Client: The target is a HEPN domain-containing protein from Archaea. What sort of site does the binder face?

Consultant: A mostly helical surface, where a hydrophobic patch is bordered by charged side chains and loops. All structures discussed here are computed models, and the binding outcomes are predicted from them rather than measured.

Client: This is the target sequence: MRIDKHIQKSIRFEETMQKLDDENDYETIVEICMLASAHYINASLHKIGRLRIDKDIKHNVLEGFLKREKPFDNSEEVSILIGRLERLRPSHVYGSGKNGEIARVAKECYFKIKQICEGIL

And this is the starting design, a 65-residue minibinder: NDDEDDDSEEEDREFLRRFIRRLMRRLRRNGGSESYERYARLLESILKEFGFDDLLEEFFRVLAQ

The predicted pose of the binder on its target:
Amino acid sequence: MRIDKHIQKSIRFEETMQKLDDENDYETIVEICMLASAHYINASLHKIGRLRIDKDIKHNVLEGFLKREKPFDNSEEVSILIGRLERLRPSHVYGSGKNGEIARVAKECYFKIKQICEGIL
Amino acid sequence: NDDEDDDSEEEDREFLRRFIRRLMRRLRRNGGSESYERYARLLESILKEFGFDDLLEEFFRVLAQ
């Protein structure tokens, strides 16, 4: 996927997330934050020439890839953030009773990843 | 379908399919609330921009019922 298309999708996911309710929509917010982050990370990897133009890395592989390959200076921090997002997905946190906090943590991870990736793009 | 490429579009498609299902369940339980109309508008906008025509058709079928 082209860099500009990745960024466009991240921006649209972010706009959608900002109109959702943290308490009632936390599951959707976590998924949006994960996909928007994956788009920014893949855009950054394309920018630095680490991926073939028609290849992206799936969101659930990004943590391990960034930890092992360290393709850019802040790879370790992004690996920690995307790994945290992966563990916030509904399959790992159901029944917690802290829905609004889960949404806020997911958004925090996304905006930190966005900031780092914008420095590469 | 041949959309089994490992690119980011398939991940986006699966998410949007789940989003449509969540909206449908909310409409059946609480139909006609303004918050669910807002959700419908958000979902329509993102489906049009991402170009998932099959999901957009499914979305309109649900709203017409």
């Amino acid at each position: 996927m082209r860099i500009d298309k990745h960024i466009q999708k991240s921006i649209r996911f972010e706009e959608t997330m900002q109109k959702l309710d943290d308490e009632n929509d936390y599951e959707t917010i976590v998924e949006i934050c994960m996909l928007a982050s994956a788009h920014y990370i893949n855009a950054s990897l394309h920018k630095i020439g680490r991926l073939r133009i028609d290849k992206d890395i799936k969101h659930n592989v990004l943590e391990g890839f960034l930890k092992r390959e360290k393709p850019f200076d802040n790879s370790e921090e992004v690996s920690i953030l995307i790994g945290r997002l992966e563990r916030l997905r509904p399959s790992h946190v159901y029944g917690s009773g802290k829905n609004g906090e889960i949404a806020r943590v997911a958004k925090e991870c996304y905006f930190k990843i966005k900031q780092i990736c914008e420095g590469i793009l | 379908n041949d959309d089994e490429d490992d690119d980011s579009e398939e991940e986006d498609r699966e998410f949007l399919r789940r989003f449509i299902r969540r909206l449908m369940r909310r409409l059946r339980r609480n139909g006609g609330s303004e918050s669910y109309e807002r959700y419908a508008r958000l979902l329509e906008s993102i489906l049009k921009e991402f170009g998932f025509d099959d999901l957009l058709e499914e979305f309109f079928r649900v709203l017409a019922q």

How do they meet?

Consultant: The binder's first helix sets F15 among target F13, T28, E31, I32 and L35. On one side, binder E9 and D12 form salt bridges with target K5 and K9. On the other, binder R18, R22 and R26 pair with target acids. The second helix adds contacts around target R12, F13, K19 and L20.

Each step alters the working design, the best binder so far, and its swaps carry forward only if the prediction improves.

Client: The first step is R22K/E49Y. What happens?

Consultant: Predicted affinity falls sharply. On the first helix, binder R22 bridges to target E31, whereas lysine pairs with target E27. On the second, tyrosine still touches target R12 but gives up the salt bridge to it and a hydrogen bond to target Q8. Either change in charge pairing could be responsible.

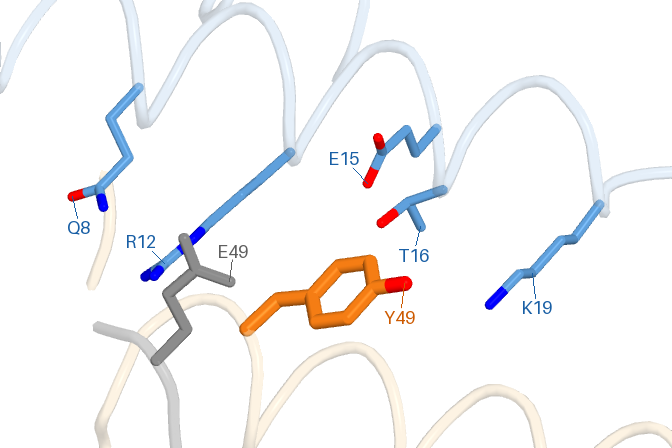
E49Y, with the old side chain gray, the new one orange, and target Q8, R12, E15, T16 and K19 blue. Each close-up shows one of several predicted models, with close polar atoms joined by dashes; the text goes by what most predictions agree on, which may be fewer bonds.

Client: What about D7E/E11I, both on the first helix?

Consultant: That pair is expected to reduce affinity. Binder position 7 only grazes a target loop with either acid. Binder E11 rests against target K58 and H59 and hydrogen-bonds to the latter's backbone, while isoleucine keeps only the lysine contact. Its inability to make that bond is the likelier cause.

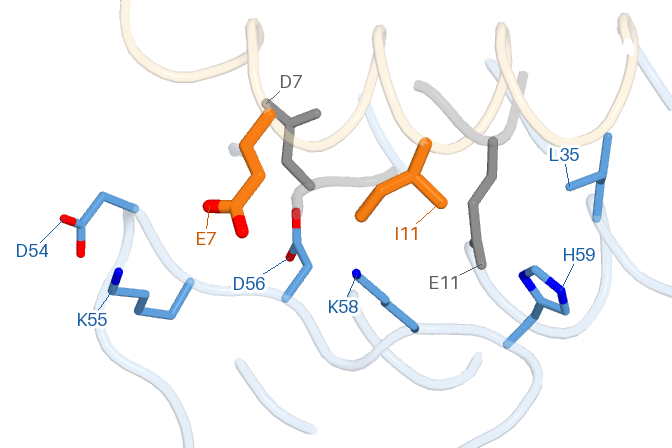
E11I and D7E, with target D54, D56, K58 and H59.

Client: How does F15K fare?

Consultant: The binder is predicted to bind much more weakly. Of the phenylalanine's partners, lysine retains only target L35, and it now lies against target H59 and near the like charge of target R89. The binder shifts, and its E9 and R18 lose their salt bridges. A charged side chain seems a poor match for this largely hydrophobic patch.

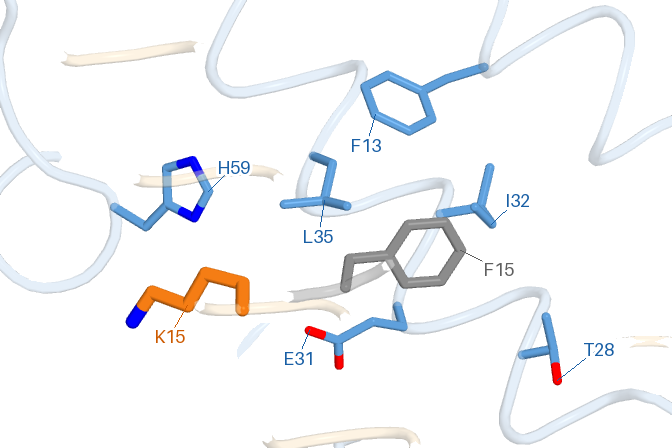
F15K, with target F13, T28, E31, I32, L35 and H59.

Client: And D6E, near the start of the first helix?

Consultant: It is predicted to be very damaging. Neither acid has a lasting contact with the target, yet the binder settles differently: its F15 leaves target F13, and its E9 loses the bridge to target K5. The local contacts don't explain why one extra methylene does this.

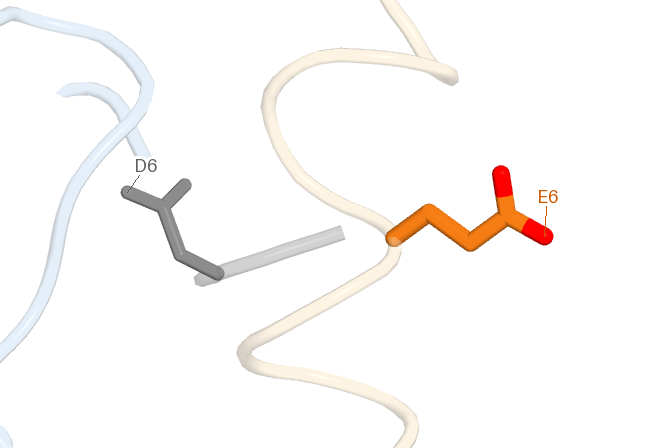
D6E, with the old binder laid onto the new pose and no target residue near enough to draw.

Client: What does E11R/R18H do?

Consultant: It is predicted to diminish binding greatly. The new arginine bridges to target D56 but lets go of target H59, and the histidine fails to replace binder R18's bridge to target E31. The binder moves, again parting its F15 from target F13. The new salt bridge apparently cannot make up for these losses.

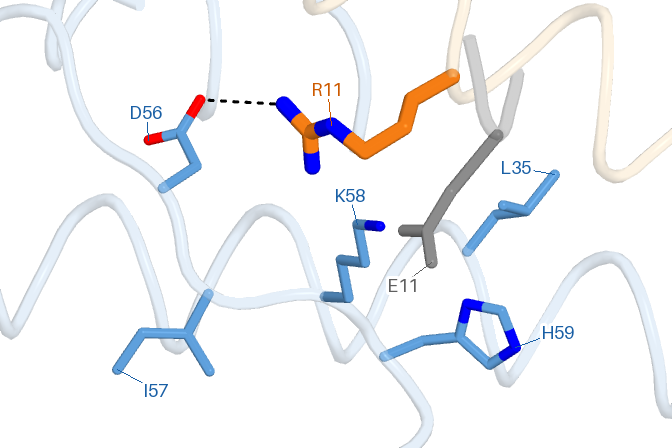
E11R, with target L35, D56, K58 and H59.

Client: Suppose the step is E11M/L42F.

Consultant: Predicted affinity falls. Methionine touches target H59 without hydrogen-bonding to it, and loses target K58. On the second helix, leucine and phenylalanine both lean on target K19. That points toward binder position 11, although the swaps aren't separated.

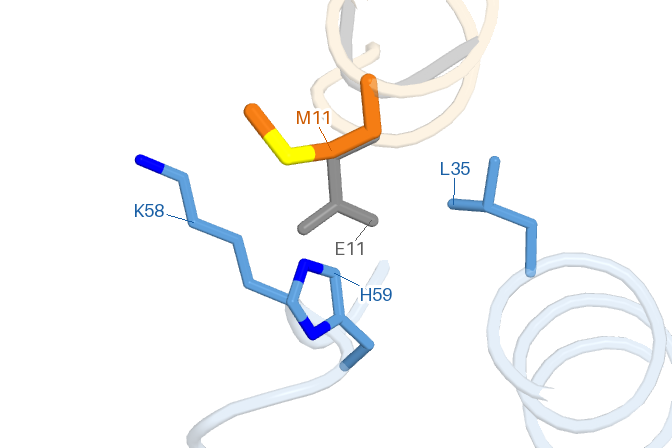
E11M, with target L35, K58 and H59.

Client: What about R18I by itself?

Consultant: This swap is expected to reduce affinity. Isoleucine has no stable partner on the target. Removing the arginine relieves a close approach to positive target R89 but also removes the bridge to target E31, and the attraction seems to matter more.

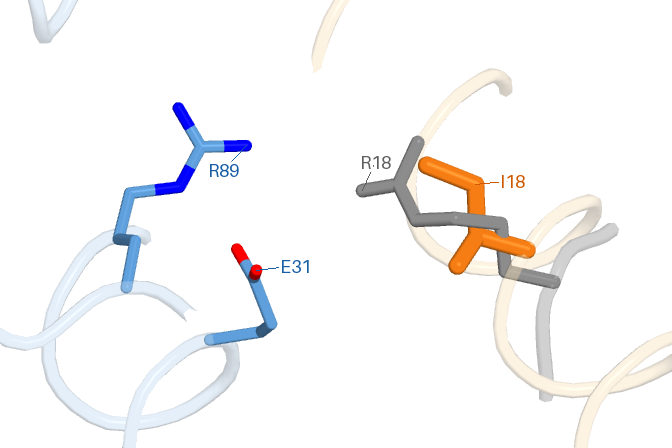
R18I, with target E31 and R89.

Client: How does E49D turn out?

Consultant: It is predicted to boost binding, so it enters the working design. Aspartate keeps both the contact and the salt bridge with target R12, while the hydrogen bond to target Q8 disappears. A shorter acid may hold the same charge pair with less flexibility to lose, but the contacts alone don't account for the gain.

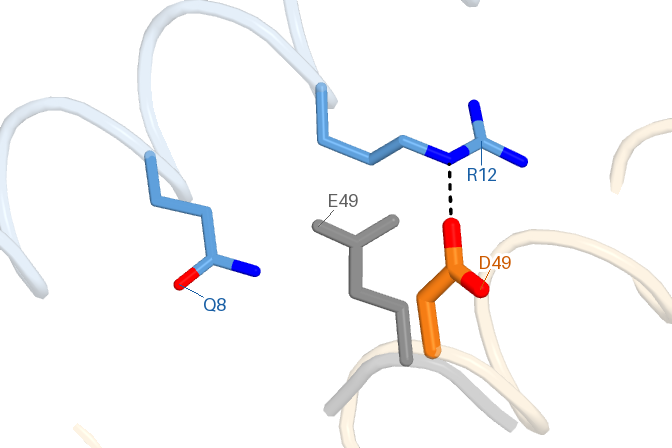
E49D, with target Q8 and R12.

Client: On that background, what comes of D7E/L16F?

Consultant: The pair is predicted to be tolerated, with no real gain, and isn't kept. Phenylalanine reaches target F13, where leucine had no lasting contact. Meanwhile binder position 7 slips off target K58, and binder E11 loses target H59. Gains and losses may cancel.

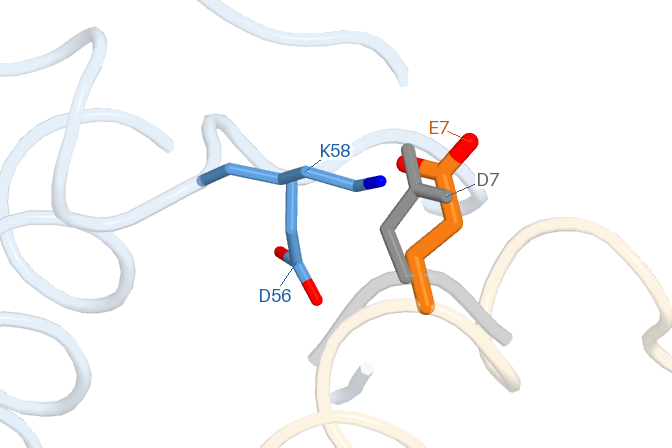
D7E, with target D56 and K58.

Client: And D12T, on the first helix?

Consultant: Predicted affinity falls steeply. Binder D12 bridges to target K9, hydrogen-bonds to target H39 and lies against target F13. Threonine merely brushes the lysine and phenylalanine, and the binder shifts, breaking the hydrogen bond from its S8 to target D56. The carboxylate appears to be an anchor that a neutral hydroxyl cannot replace.

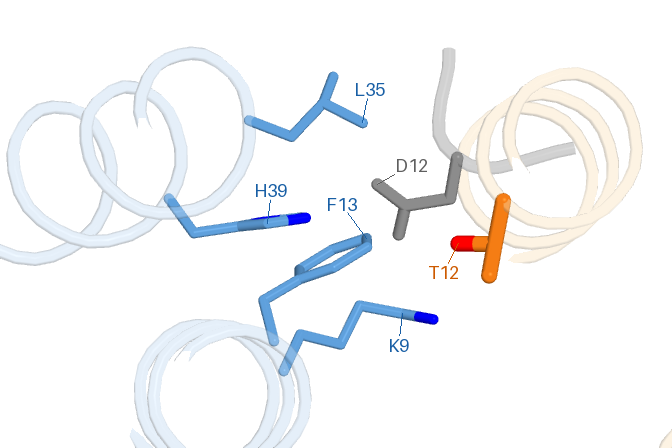
D12T, with target K9, F13, L35 and H39.

Client: What does E4D change?

Consultant: Predicted affinity holds steady, and the working design stays as it is. Binder E4 only skims target D54 and K55, and aspartate makes no lasting contact, so there seems little at stake at this edge.

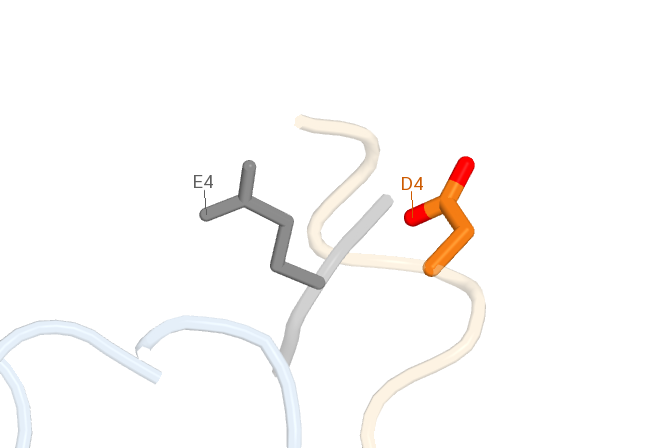
E4D, with the old binder laid onto the new pose and no target residue within drawing distance.

Client: What about the neighbouring swaps F15V/L16F?

Consultant: That design is predicted to bind more weakly. Valine touches only target M34 and L35, while the new phenylalanine takes up target F13 and L35. The binder repositions, and its E9 and R18 lose their salt bridges. Moving the ring one place along the helix seems to refill the patch only partly.

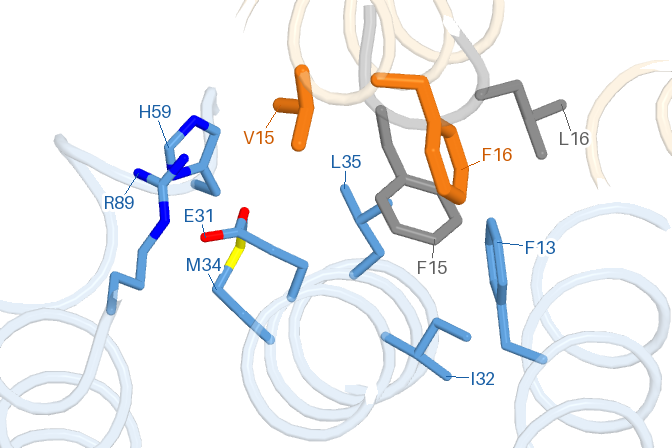
F15V and L16F, with target F13, E31, I32, M34 and L35.

Client: How about E11H alone?

Consultant: It is expected to reduce affinity greatly. Histidine stays against target K58 but loses target H59, and in the shifted complex binder F15 leaves target F13. Isoleucine, arginine, methionine and histidine all lack the glutamate's hydrogen bond to the target backbone, which suggests that this bond helps seat the helix.

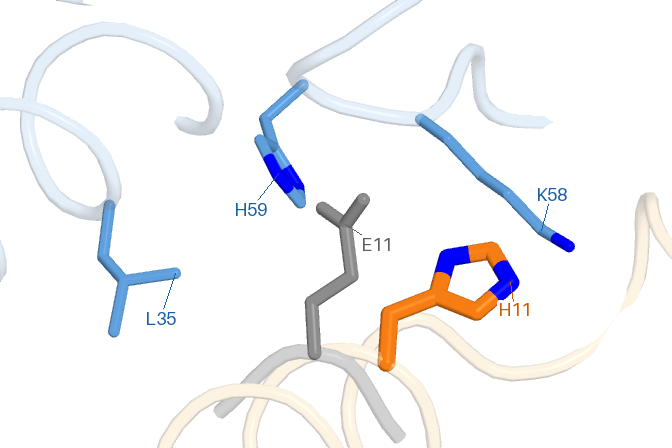
E11H, with target L35, K58 and H59.

Client: What happens with F19M/R38E, on the first and second helices?

Consultant: Predicted affinity rises, and both swaps join the working design. Methionine rests on target T28, as phenylalanine did. Binder R38 hydrogen-bonded to the backbone of target K19, which glutamate only just reaches. A flexible methionine may fit more easily, or an acid may suit the nearby lysine, but the contacts don't settle it and neither swap can take the credit alone.

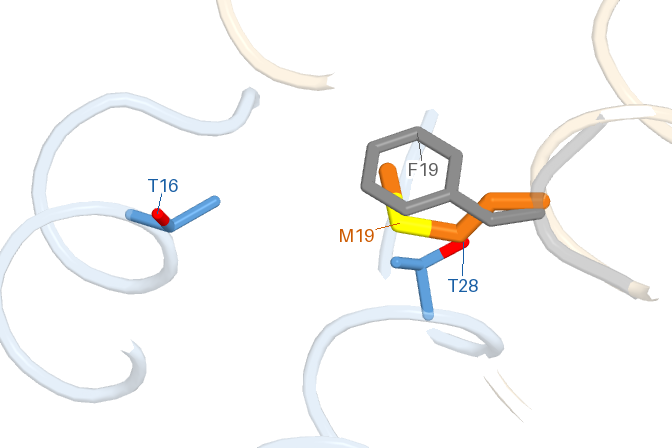
F19M, with target T16 and T28.

Client: What does E4D do in this new working design?

Consultant: It is again predicted to be tolerated without benefit, so it is left out. Aspartate now sits against target D54, which glutamate scarcely reached, but contact between two acids probably offers little.

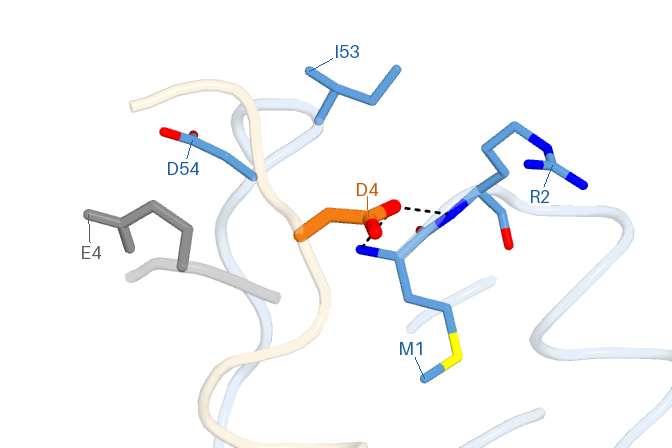
E4D, with the old binder laid onto the new pose, beside target M1, R2, I53 and D54.

Client: And S8D/D12T?

Consultant: Together they are predicted to be highly damaging. The new aspartate takes over the bridge to target K9 and the hydrogen bond to target H39, and threonine also bonds to that lysine. However, the serine's bond to target D56 is gone and the binder shifts. Reaching the same partners from one helical turn away may pull the helix out of register.

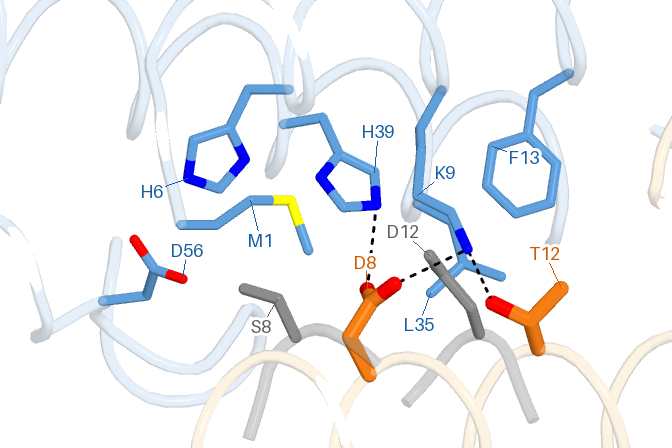
S8D and D12T, with target M1, K9, F13, H39 and D56.

Client: What about L56F, on the third helix?

Consultant: The binder is predicted to bind far more weakly. Neither residue has a stable target contact, and the lost touch between binder S8 and target D56 hardly explains so large a drop. The bulkier ring might disturb the binder's own packing, but that is conjecture.

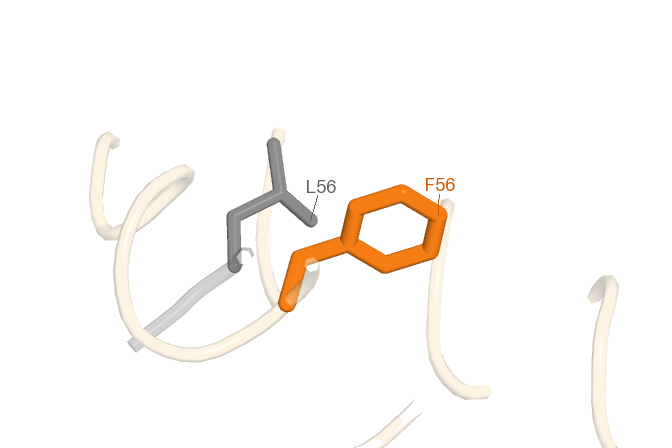
L56F, with no target residue close enough to show.

Client: How does S45W/I46Q do, on the second helix?

Consultant: Predicted affinity is about level, so neither swap is kept. Tryptophan trades the serine's hydrogen bond to target R12 for packing against target R12 and E15. Glutamine leaves that arginine, stays on target F13 and hydrogen-bonds to target T16. The exchanges may offset each other.

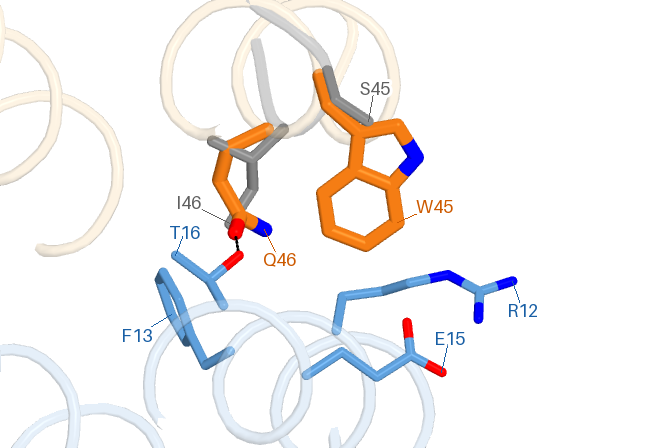
I46Q and S45W, with target R12, F13, E15 and T16.

Client: And R21K, on the first helix?

Consultant: Binding is expected to be essentially unchanged, and the arginine stays. Neither side chain engages the target steadily, and the charge is preserved.

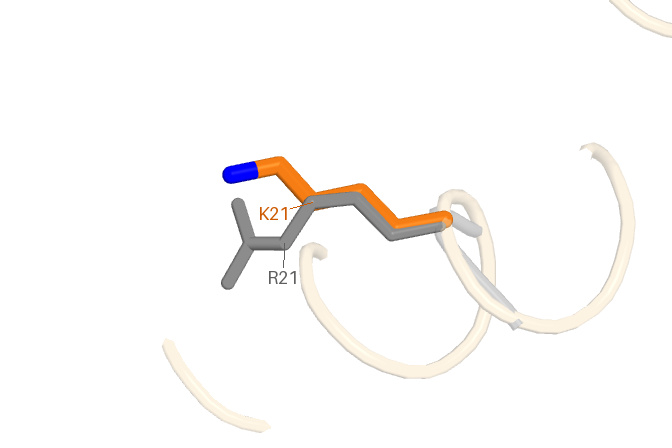
R21K, with no target residue near enough to appear.

Client: Which design comes out best overall?

Consultant: The one carrying F19M/R38E/E49D, which is predicted to bind much more tightly than the start and has a confidently modelled interface. Its sequence is: NDDEDDDSEEEDREFLRRMIRRLMRRLRRNGGSESYEEYARLLESILKDFGFDDLLEEFFRVLAQ

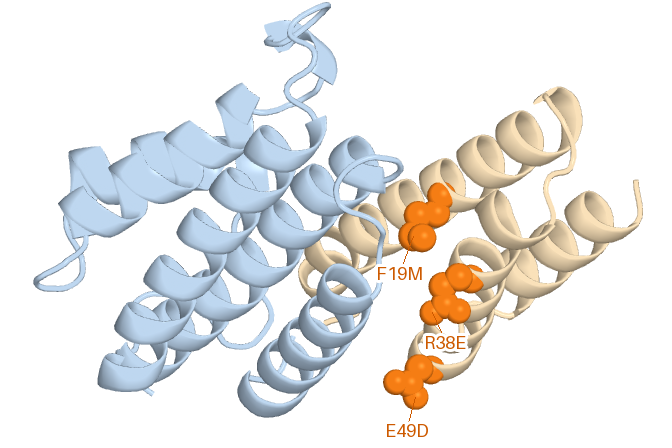
The whole final complex, with the target pale blue, the binder pale orange and the side chains of F19M, R38E and E49D as orange spheres.

Client: So what does this target want from a binder?

Consultant: The predictions favor a first helix with a large hydrophobic ring at position 15, covering the patch around target F13, I32 and L35, and precisely placed charges on either side. These are binder E11 for target K58 and the H59 backbone, binder D12 for target K9 and H39, and binder R18, probably along with R22, for target E31.

On the second helix, they favor a short acid at position 49 facing target R12. Binder M19 and E38 are favored as a pair, while binder positions 4 and 21 accept conservative swaps.

They argue against charging or shrinking binder F15, replacing or relocating the acids at 11 and 12, and giving up the bridges to target E31. Positions away from the target also need care, since D6E and L56F are each predicted to weaken binding greatly without making any steady contact.